# Editing a nanobody against a bacterial ferredoxin

The starting design was a 112-residue nanobody, modelled against a bacterial 2Fe-2S ferredoxin, a small electron carrier. Every structure and binding outcome here was computed by a prediction model, and none was measured.

Target: MPQLIILPHEELCPEGVVIEVEKGISVCNALLANDIEIEHACEMSNACTTCHIYVREGFDSIAESDETEDDLLDKAWGLDPDSRLSCQAIVDNADLVIEIPKYTINQVSENH

Starting nanobody: EVQLVESGGGLVQAGGSLRLSCVASGIDFSEIVMAWYRQPPGNERDWVATISGDRGYYADSVKGRFTVSRDNAKNTLYLQMNSLEPEDTATYYCWDVRNRIWGQGTLVTVSS

The two are predicted to dock like this:
């Protein structure tokens, strides 16, 4: 089973954690199932940025982001090249190293 | 059974360097996720650094001064600490993120 290595986050998992997950689950659902309560304000509908994560390792194993996700990510706090929305990042064959951002910005209006 | 034994702590003057070691037994070191934490006197335990595979991740307070590394042949995790400051005074613990096991700690005292 692939593993998610969650880097320490002061509020959500200060000691870090390694989670074994089944292929096909989103990173967001895997975090929530393991009591890491990442924000998901749009209920994983690919319409906000509150589930923003960084995929520090294993990034290329995840299916590429679509245009909707890319447009949302452009508005995320702390965007960098490793950024994905965790609700859209589906676990495949590779282990992932995940960093949860220190802050999020709720994008209640997606008008450009 | 997994055991972690830290060493290399001691008294050092500000600006000095120390290298901490954490020898692990009872684990497959090739797939480890290990971390360093520190507990200043009278304070909570704070994250310092995490290593996954060959890549290190650092708290902002130590980035650029501390380097985490490992030697798989010796089952040993290292923390190289440079440019030490009195605020780095703490008991340093290694942490096995997967097995959730702490070492006994090694005291580092940085004098001004």
């Amino acid at each position: 089973m692939p593993q998610l290595i969650i880097l320490p986050h002061e509020e959500l998992c200060p000691e870090g954690v390694v989670i074994e997950v089944e292929k096909g689950i989103s990173v967001c659902n895997a975090l929530l199932a393991n009591d890491i309560e990442i924000e998901h304000a749009c209920e994983m509908s690919n319409a906000c940025t509150t589930c923003h994560i960084y995929v520090r390792e294993g990034f290329d194993s995840i299916a590429e982001s679509d245009e909707t996700e890319d447009d949302l990510l452009d508005k995320a706090w702390g965007l960098d090249p490793d950024s994905r929305l965790s609700c859209q990042a589906i676990v495949d064959n590779a282990d992932l190293v995940i960093e949860i951002p220190k802050y999020t910005i709720n994008q209640v209006s997606e008008n450009h | 059974e997994v055991q972690l034994v830290e060493s290399g702590g001691g008294l050092v003057q500000a600006g000095g360097s120390l290298r901490l070691s954490c020898v692990a037994s009872g684990i497959d070191f090739s797939e480890i996720v290990m971390a360093w934490y520190r507990q200043p006197p009278g304070n909570e335990r704070d994250w310092v650094a995490t290593i996954s595979g060959d890549r290190g991740y650092y708290a902002d307070s130590v980035k650029g001064r501390f380097t985490v590394s490992r030697d798989n042949a010796k089952n040993t995790l290292y923390l190289q600490m440079n440019s030490l400051e009195p605020e780095d005074t703490a008991t340093y613990y290694c942490w096995d993120v997967r097995n959730r096991i702490w070492g006994q700690g090694t005291l580092v005292t940085v004098s001004s």

Numbering runs sequentially along each chain, with no antibody scheme.

The nanobody's Y37, W95, R100 and W102 gathered around the target's loop residue E15. Its V33, V97 and R98 leaned on the strand residue V18, while W47 rested on the target's P8. From CDR2, T50 and Y57 covered the target's L7, and R55 hydrogen-bonded to the backbone of the target's R56.

Each round edited the best design so far, called the parent.

## Round 1: W95R/R100N

Carrying W95R/R100N, the binder was predicted to bind far worse than the parent. In CDR3, W95 had lain against the target's E15 and hydrogen-bonded to its backbone, while R100 had formed a salt bridge with E15 and bonded to the G16 backbone. The variant could not be placed reliably. Losing the aromatic ring, the salt bridge or both may have loosened this grip.

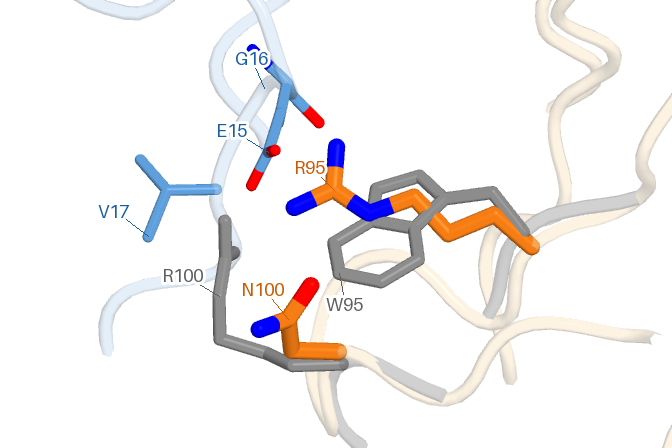
W95R/R100N overlaid on the parent's pose near target E15, G16 and V17, with old side chains gray, new ones orange and target residues blue. Each close-up shows one of several predicted models, with close polar atoms joined by dashes; some don't hold up in repeat predictions, and the text doesn't count them.

## Round 2: V97M/R100Y

What V97M/R100Y did, basically, was reduce predicted binding. The binder's V97, in CDR3, had nestled against the target's G16, V17 and V18. Methionine is longer, and tyrosine lacks the charge R100 offered to E15. With the pose uncertain, either edit could be responsible.

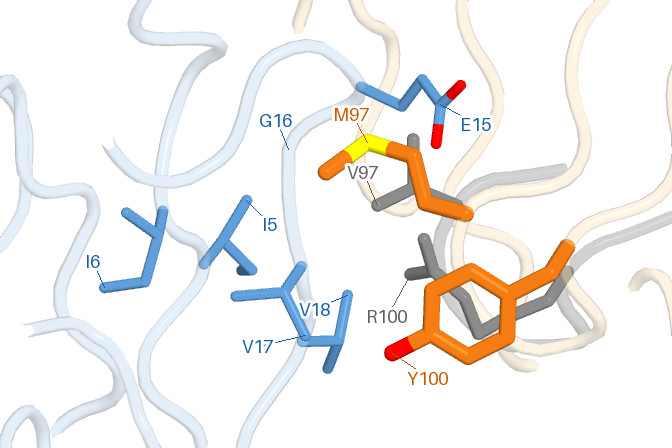
V97M/R100Y near target I5, I6 and E15 through V18.

## Round 3: V33I/R98Y

With V33I/R98Y, predicted binding came out far weaker than for the parent. V33 in CDR1 had touched the target's I5 and V18, and R98 in CDR3 had met V18 and hydrogen-bonded to Q3. No dependable pose emerged, so crowding around V18 is only a guess.

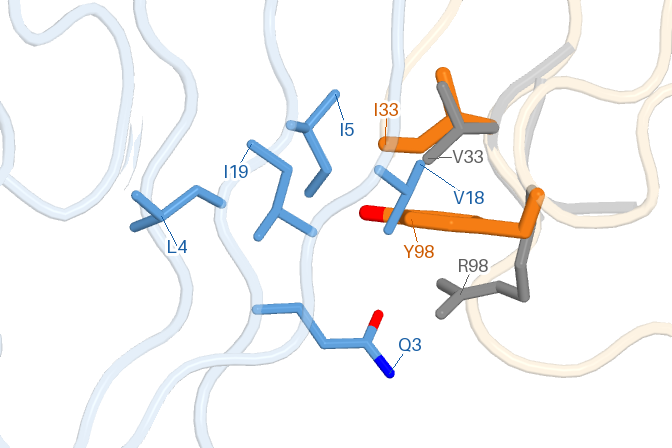
V33I/R98Y overlaid on the parent's pose near target Q3, I5 and V18.

## Round 4: T50R

Carrying T50R, the binder was expected to bind far worse. The small threonine had sat against the target's L7, and the variant found no clear placement. A long, charged side chain probably fits poorly beside that leucine.

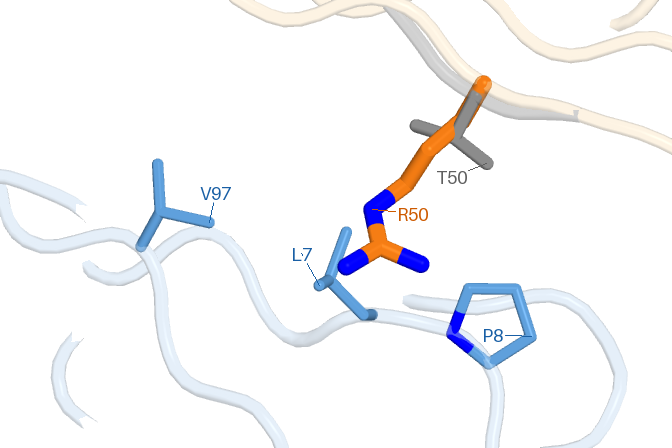
T50R overlaid on the parent's pose near target L7, P8 and V97.

## Round 5: Y57W

What Y57W did was sharply reduce predicted binding. The tyrosine had rested on the target's L7, R56 and V97 and hydrogen-bonded to its E57. Tryptophan is also aromatic, but it is bulkier and lacks the hydroxyl, which may explain why the pose became unreliable.

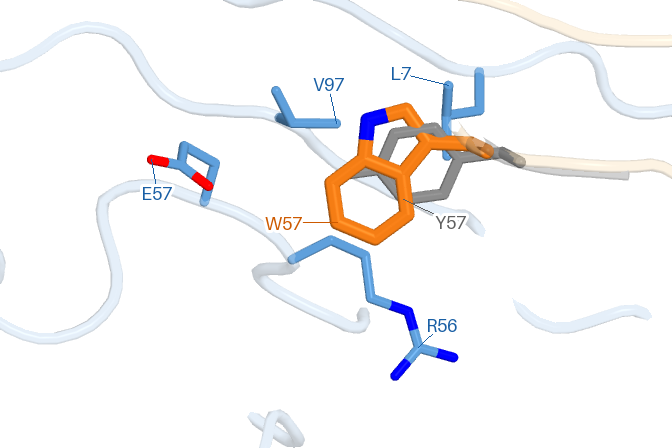
Y57W beside target L7, R56, E57 and V97.

## Round 6: S52D/R98W

With S52D/R98W, computed binding came out far weaker. S52 in CDR2 had only grazed the target's I5 and V97, and tryptophan replaced the arginine that bonded to the target's Q3. The pose was unresolved. Aspartate near the target's acidic E57 and D95 could be unfavorable, as could the bulky ring.

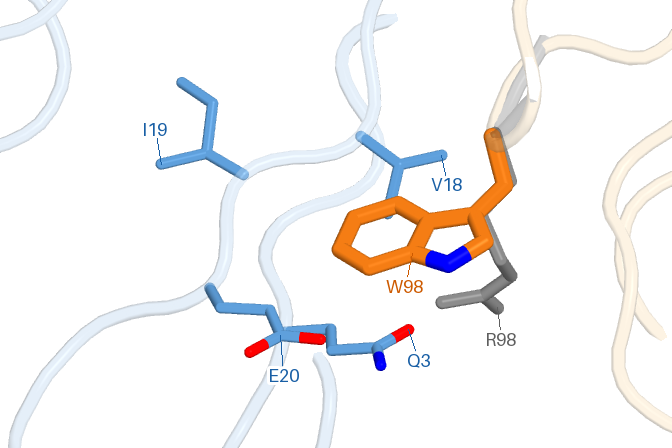
R98W overlaid on the parent's pose near target Q3, V18, I19 and E20.

## Round 7: Y57I

Carrying Y57I, the binder was predicted to bind far worse, and its placement was doubtful. Isoleucine could offer a greasy surface to the target's L7, but it has neither tyrosine's reach nor a way to bond with the target's E57.

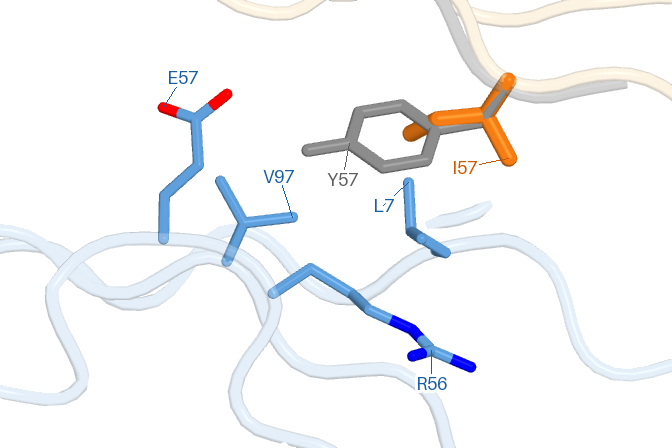
Y57I overlaid on the parent's pose near target L7, R56, E57 and V97.

## Round 8: Y57L

What Y57L did was cut predicted binding heavily. Moving the branch along the side chain still gave no trustworthy pose, suggesting that hydrophobicity alone cannot replace this tyrosine.

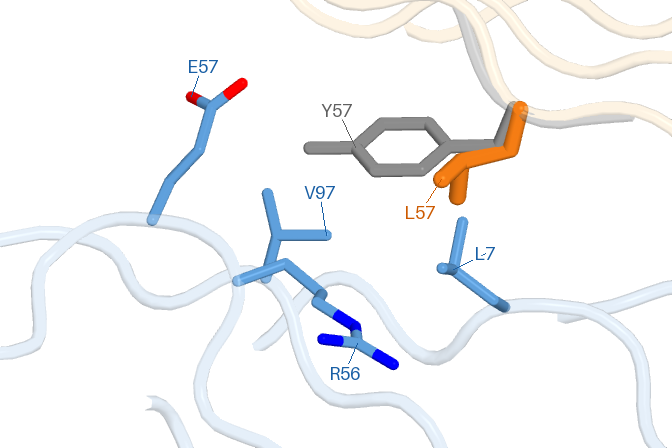
Y57L overlaid on the parent's pose near target L7, R56, E57 and V97.

## Round 9: Y57D

With Y57D, modelled binding came out far weaker, with no settled pose. Aspartate might seem a partner for the target's R56, but it gives up the ring over L7 and would bring negative charge near the target's E57.

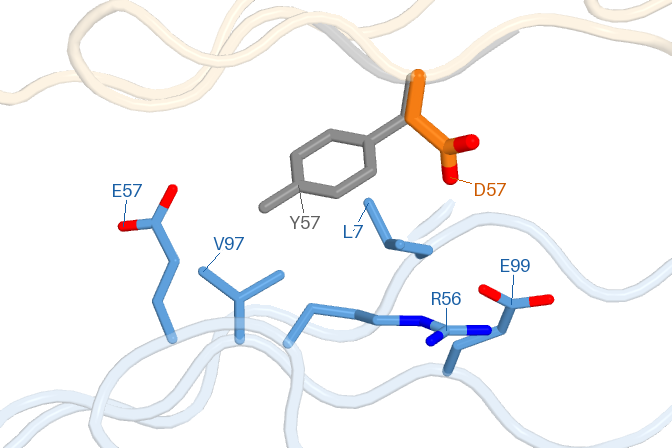
Y57D overlaid on the parent's pose near target L7, R56, E57, V97 and E99.

## Round 10: I32A

Carrying I32A, the binder was predicted to bind better, and it became the new parent. Neither residue at this CDR1 position made lasting contact with the target, though the binder's Y57 now also lay against the target's E57. The effect was presumably indirect, and the contacts do not explain it.

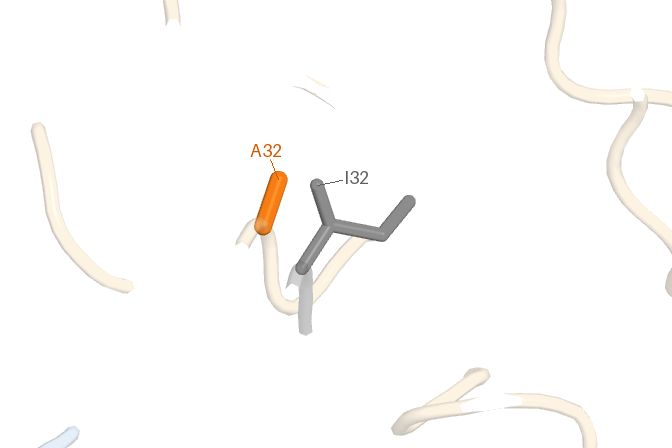
I32A, with no target residue close enough to be drawn.

## Round 11: G53R

What G53R did was boost predicted binding, so it was kept alongside I32A. The CDR2 glycine had made no regular contact, whereas arginine reached the target's loop residue D95 and formed a salt bridge. The binder's S52 also gained a hydrogen bond to the target's E57. Positive charge apparently suited this acidic patch.

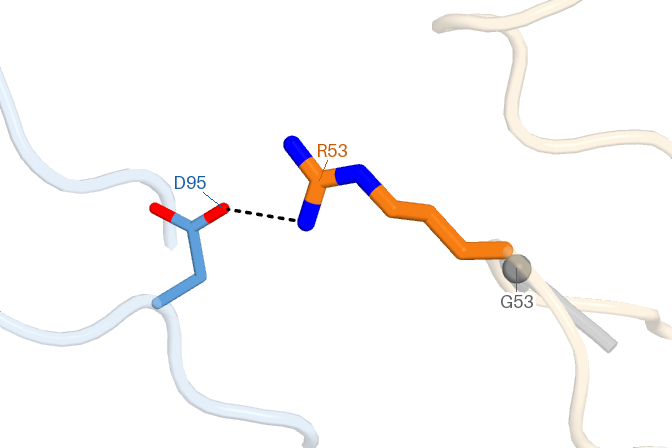
G53R beside target D95.

## Round 12: V97N

With V97N, predicted binding came out far weaker than for the parent. The binder's valine had fitted against the target's G16, V17 and V18, and the variant had no convincing pose. Asparagine is similar in size but polar, probably a poor match for this largely nonpolar stretch.

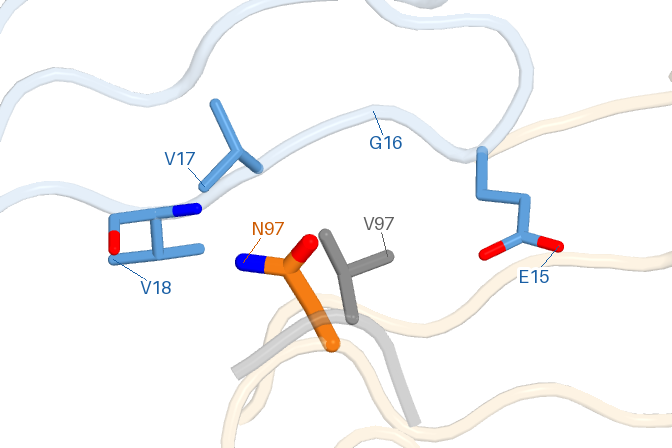
V97N overlaid on the parent's pose near target E15 through V18.

## Round 13: S52R/R98T

Carrying S52R/R98T, the binder was expected to bind better, and both edits passed into the parent. Where serine had hydrogen-bonded to the target's E57, R52 formed salt bridges with E57 and D95 and lay along I5. T98 gave up the bond to the target's Q3 and only brushed V18. The new charge pairing is a plausible cause, but neither edit was tested alone.

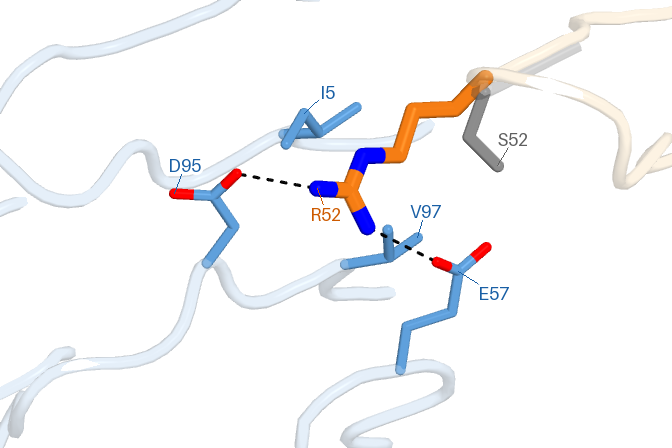
S52R beside target I5, E57, D95 and V97.

## Round 14: T50Y

What T50Y did was greatly reduce predicted binding. Tyrosine kept threonine's contact with the target's L7, reached P8 and hydrogen-bonded to the backbone of E15 and G16. Those gains do not explain the drop. Together with T50R, it suggests that large side chains fit badly here.

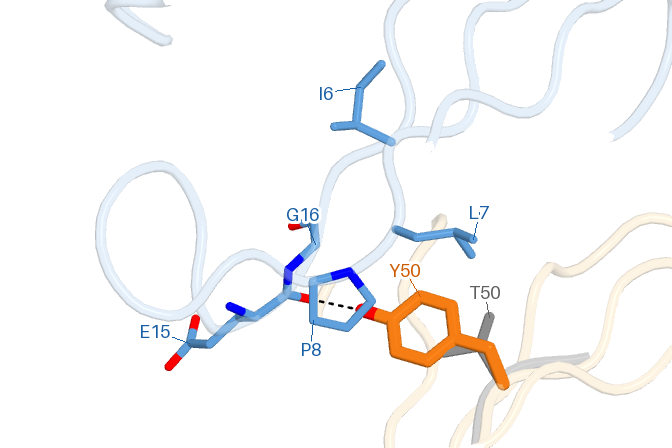
T50Y among target I6, L7, P8, E15 and G16.

## Round 15: R53K/V97W

With R53K/V97W, computed binding came out far weaker. Lysine did not hold the salt bridge to the target's D95. Tryptophan kept valine's contacts, spread across the target's I5 through P8 and bonded to the E15 backbone. Meanwhile the binder's V33, Y37 and T50 lost their packing against I5, P14 and L7, respectively. The ring may have displaced its neighbors, though the lost salt bridge could matter too.

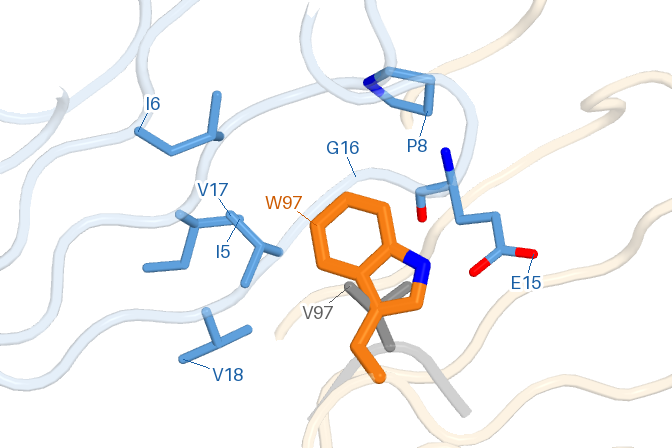
V97W among target I5, I6, P8 and E15 through V18.

## Round 16: Y57E

Carrying Y57E, the binder was predicted to bind far worse. The glutamate still touched the target's L7 and R56, but lost the target's V97 and all contact with the target's E57, hydrogen bond included. Tyrosine's shape and hydroxyl seemed to matter together.

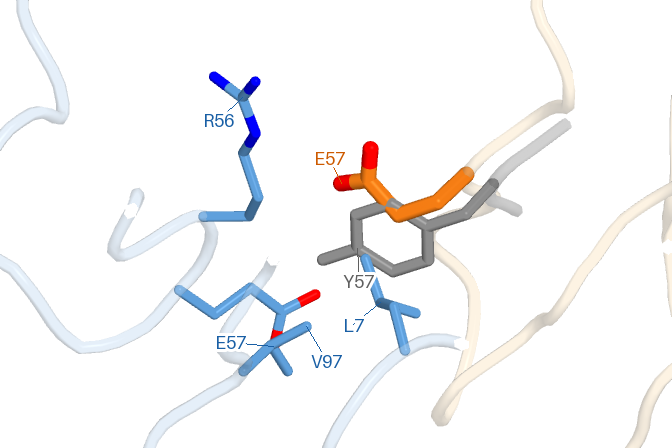
Y57E beside target L7, R56, E57 and V97.

## Round 17: V33M

What V33M did was lower predicted binding substantially. Methionine kept the contact with the target's I5 but lost V18, while the binder's R52 picked up the target's V97. Compact valine apparently fitted between I5 and V18 better than a longer side chain.

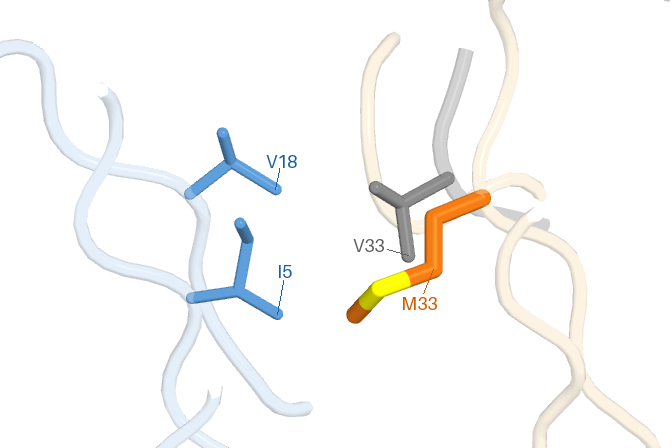
V33M beside target I5 and V18.

## What this target wants

The best design came from round 13 and carried I32A/S52R/G53R/R98T. It was predicted to bind far better than the starting nanobody, with a confidently modelled interface.

Final nanobody: EVQLVESGGGLVQAGGSLRLSCVASGIDFSEAVMAWYRQPPGNERDWVATIRRDRGYYADSVKGRFTVSRDNAKNTLYLQMNSLEPEDTATYYCWDVTNRIWGQGTLVTVSS

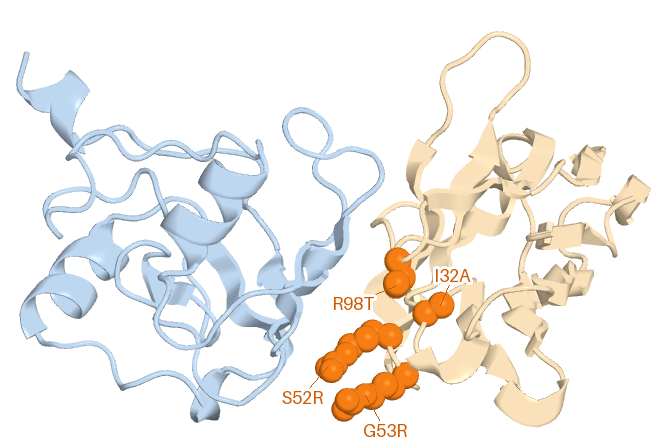
The final complex, with the target pale blue, the binder pale orange and side chains that differ from the start as orange spheres.

The predictions favor a close fit over the target's I5, L7, V17 and V18, supplied by the binder's compact V33, T50 and V97. At binder position 57 they favor tyrosine, which covers L7 and bonds to the target's E57; all five replacements fared far worse.

For the target's acidic E57 and D95, they favor arginines at binder positions 52 and 53, although only R53 was tested alone. Around the target's E15, they support keeping W95 and R100, which were changed only in paired edits. The framework's Y37, W47 and W102 also contribute contacts but were never varied. Alanine is preferred to isoleucine at binder position 32, and position 98 can do without its bond to the target's Q3.

The predictions argue against extra bulk at binder positions 33, 50 and 97, asparagine at 97 and acidic side chains at 57. Added contacts did not rescue variants with a large residue where a small one already fitted.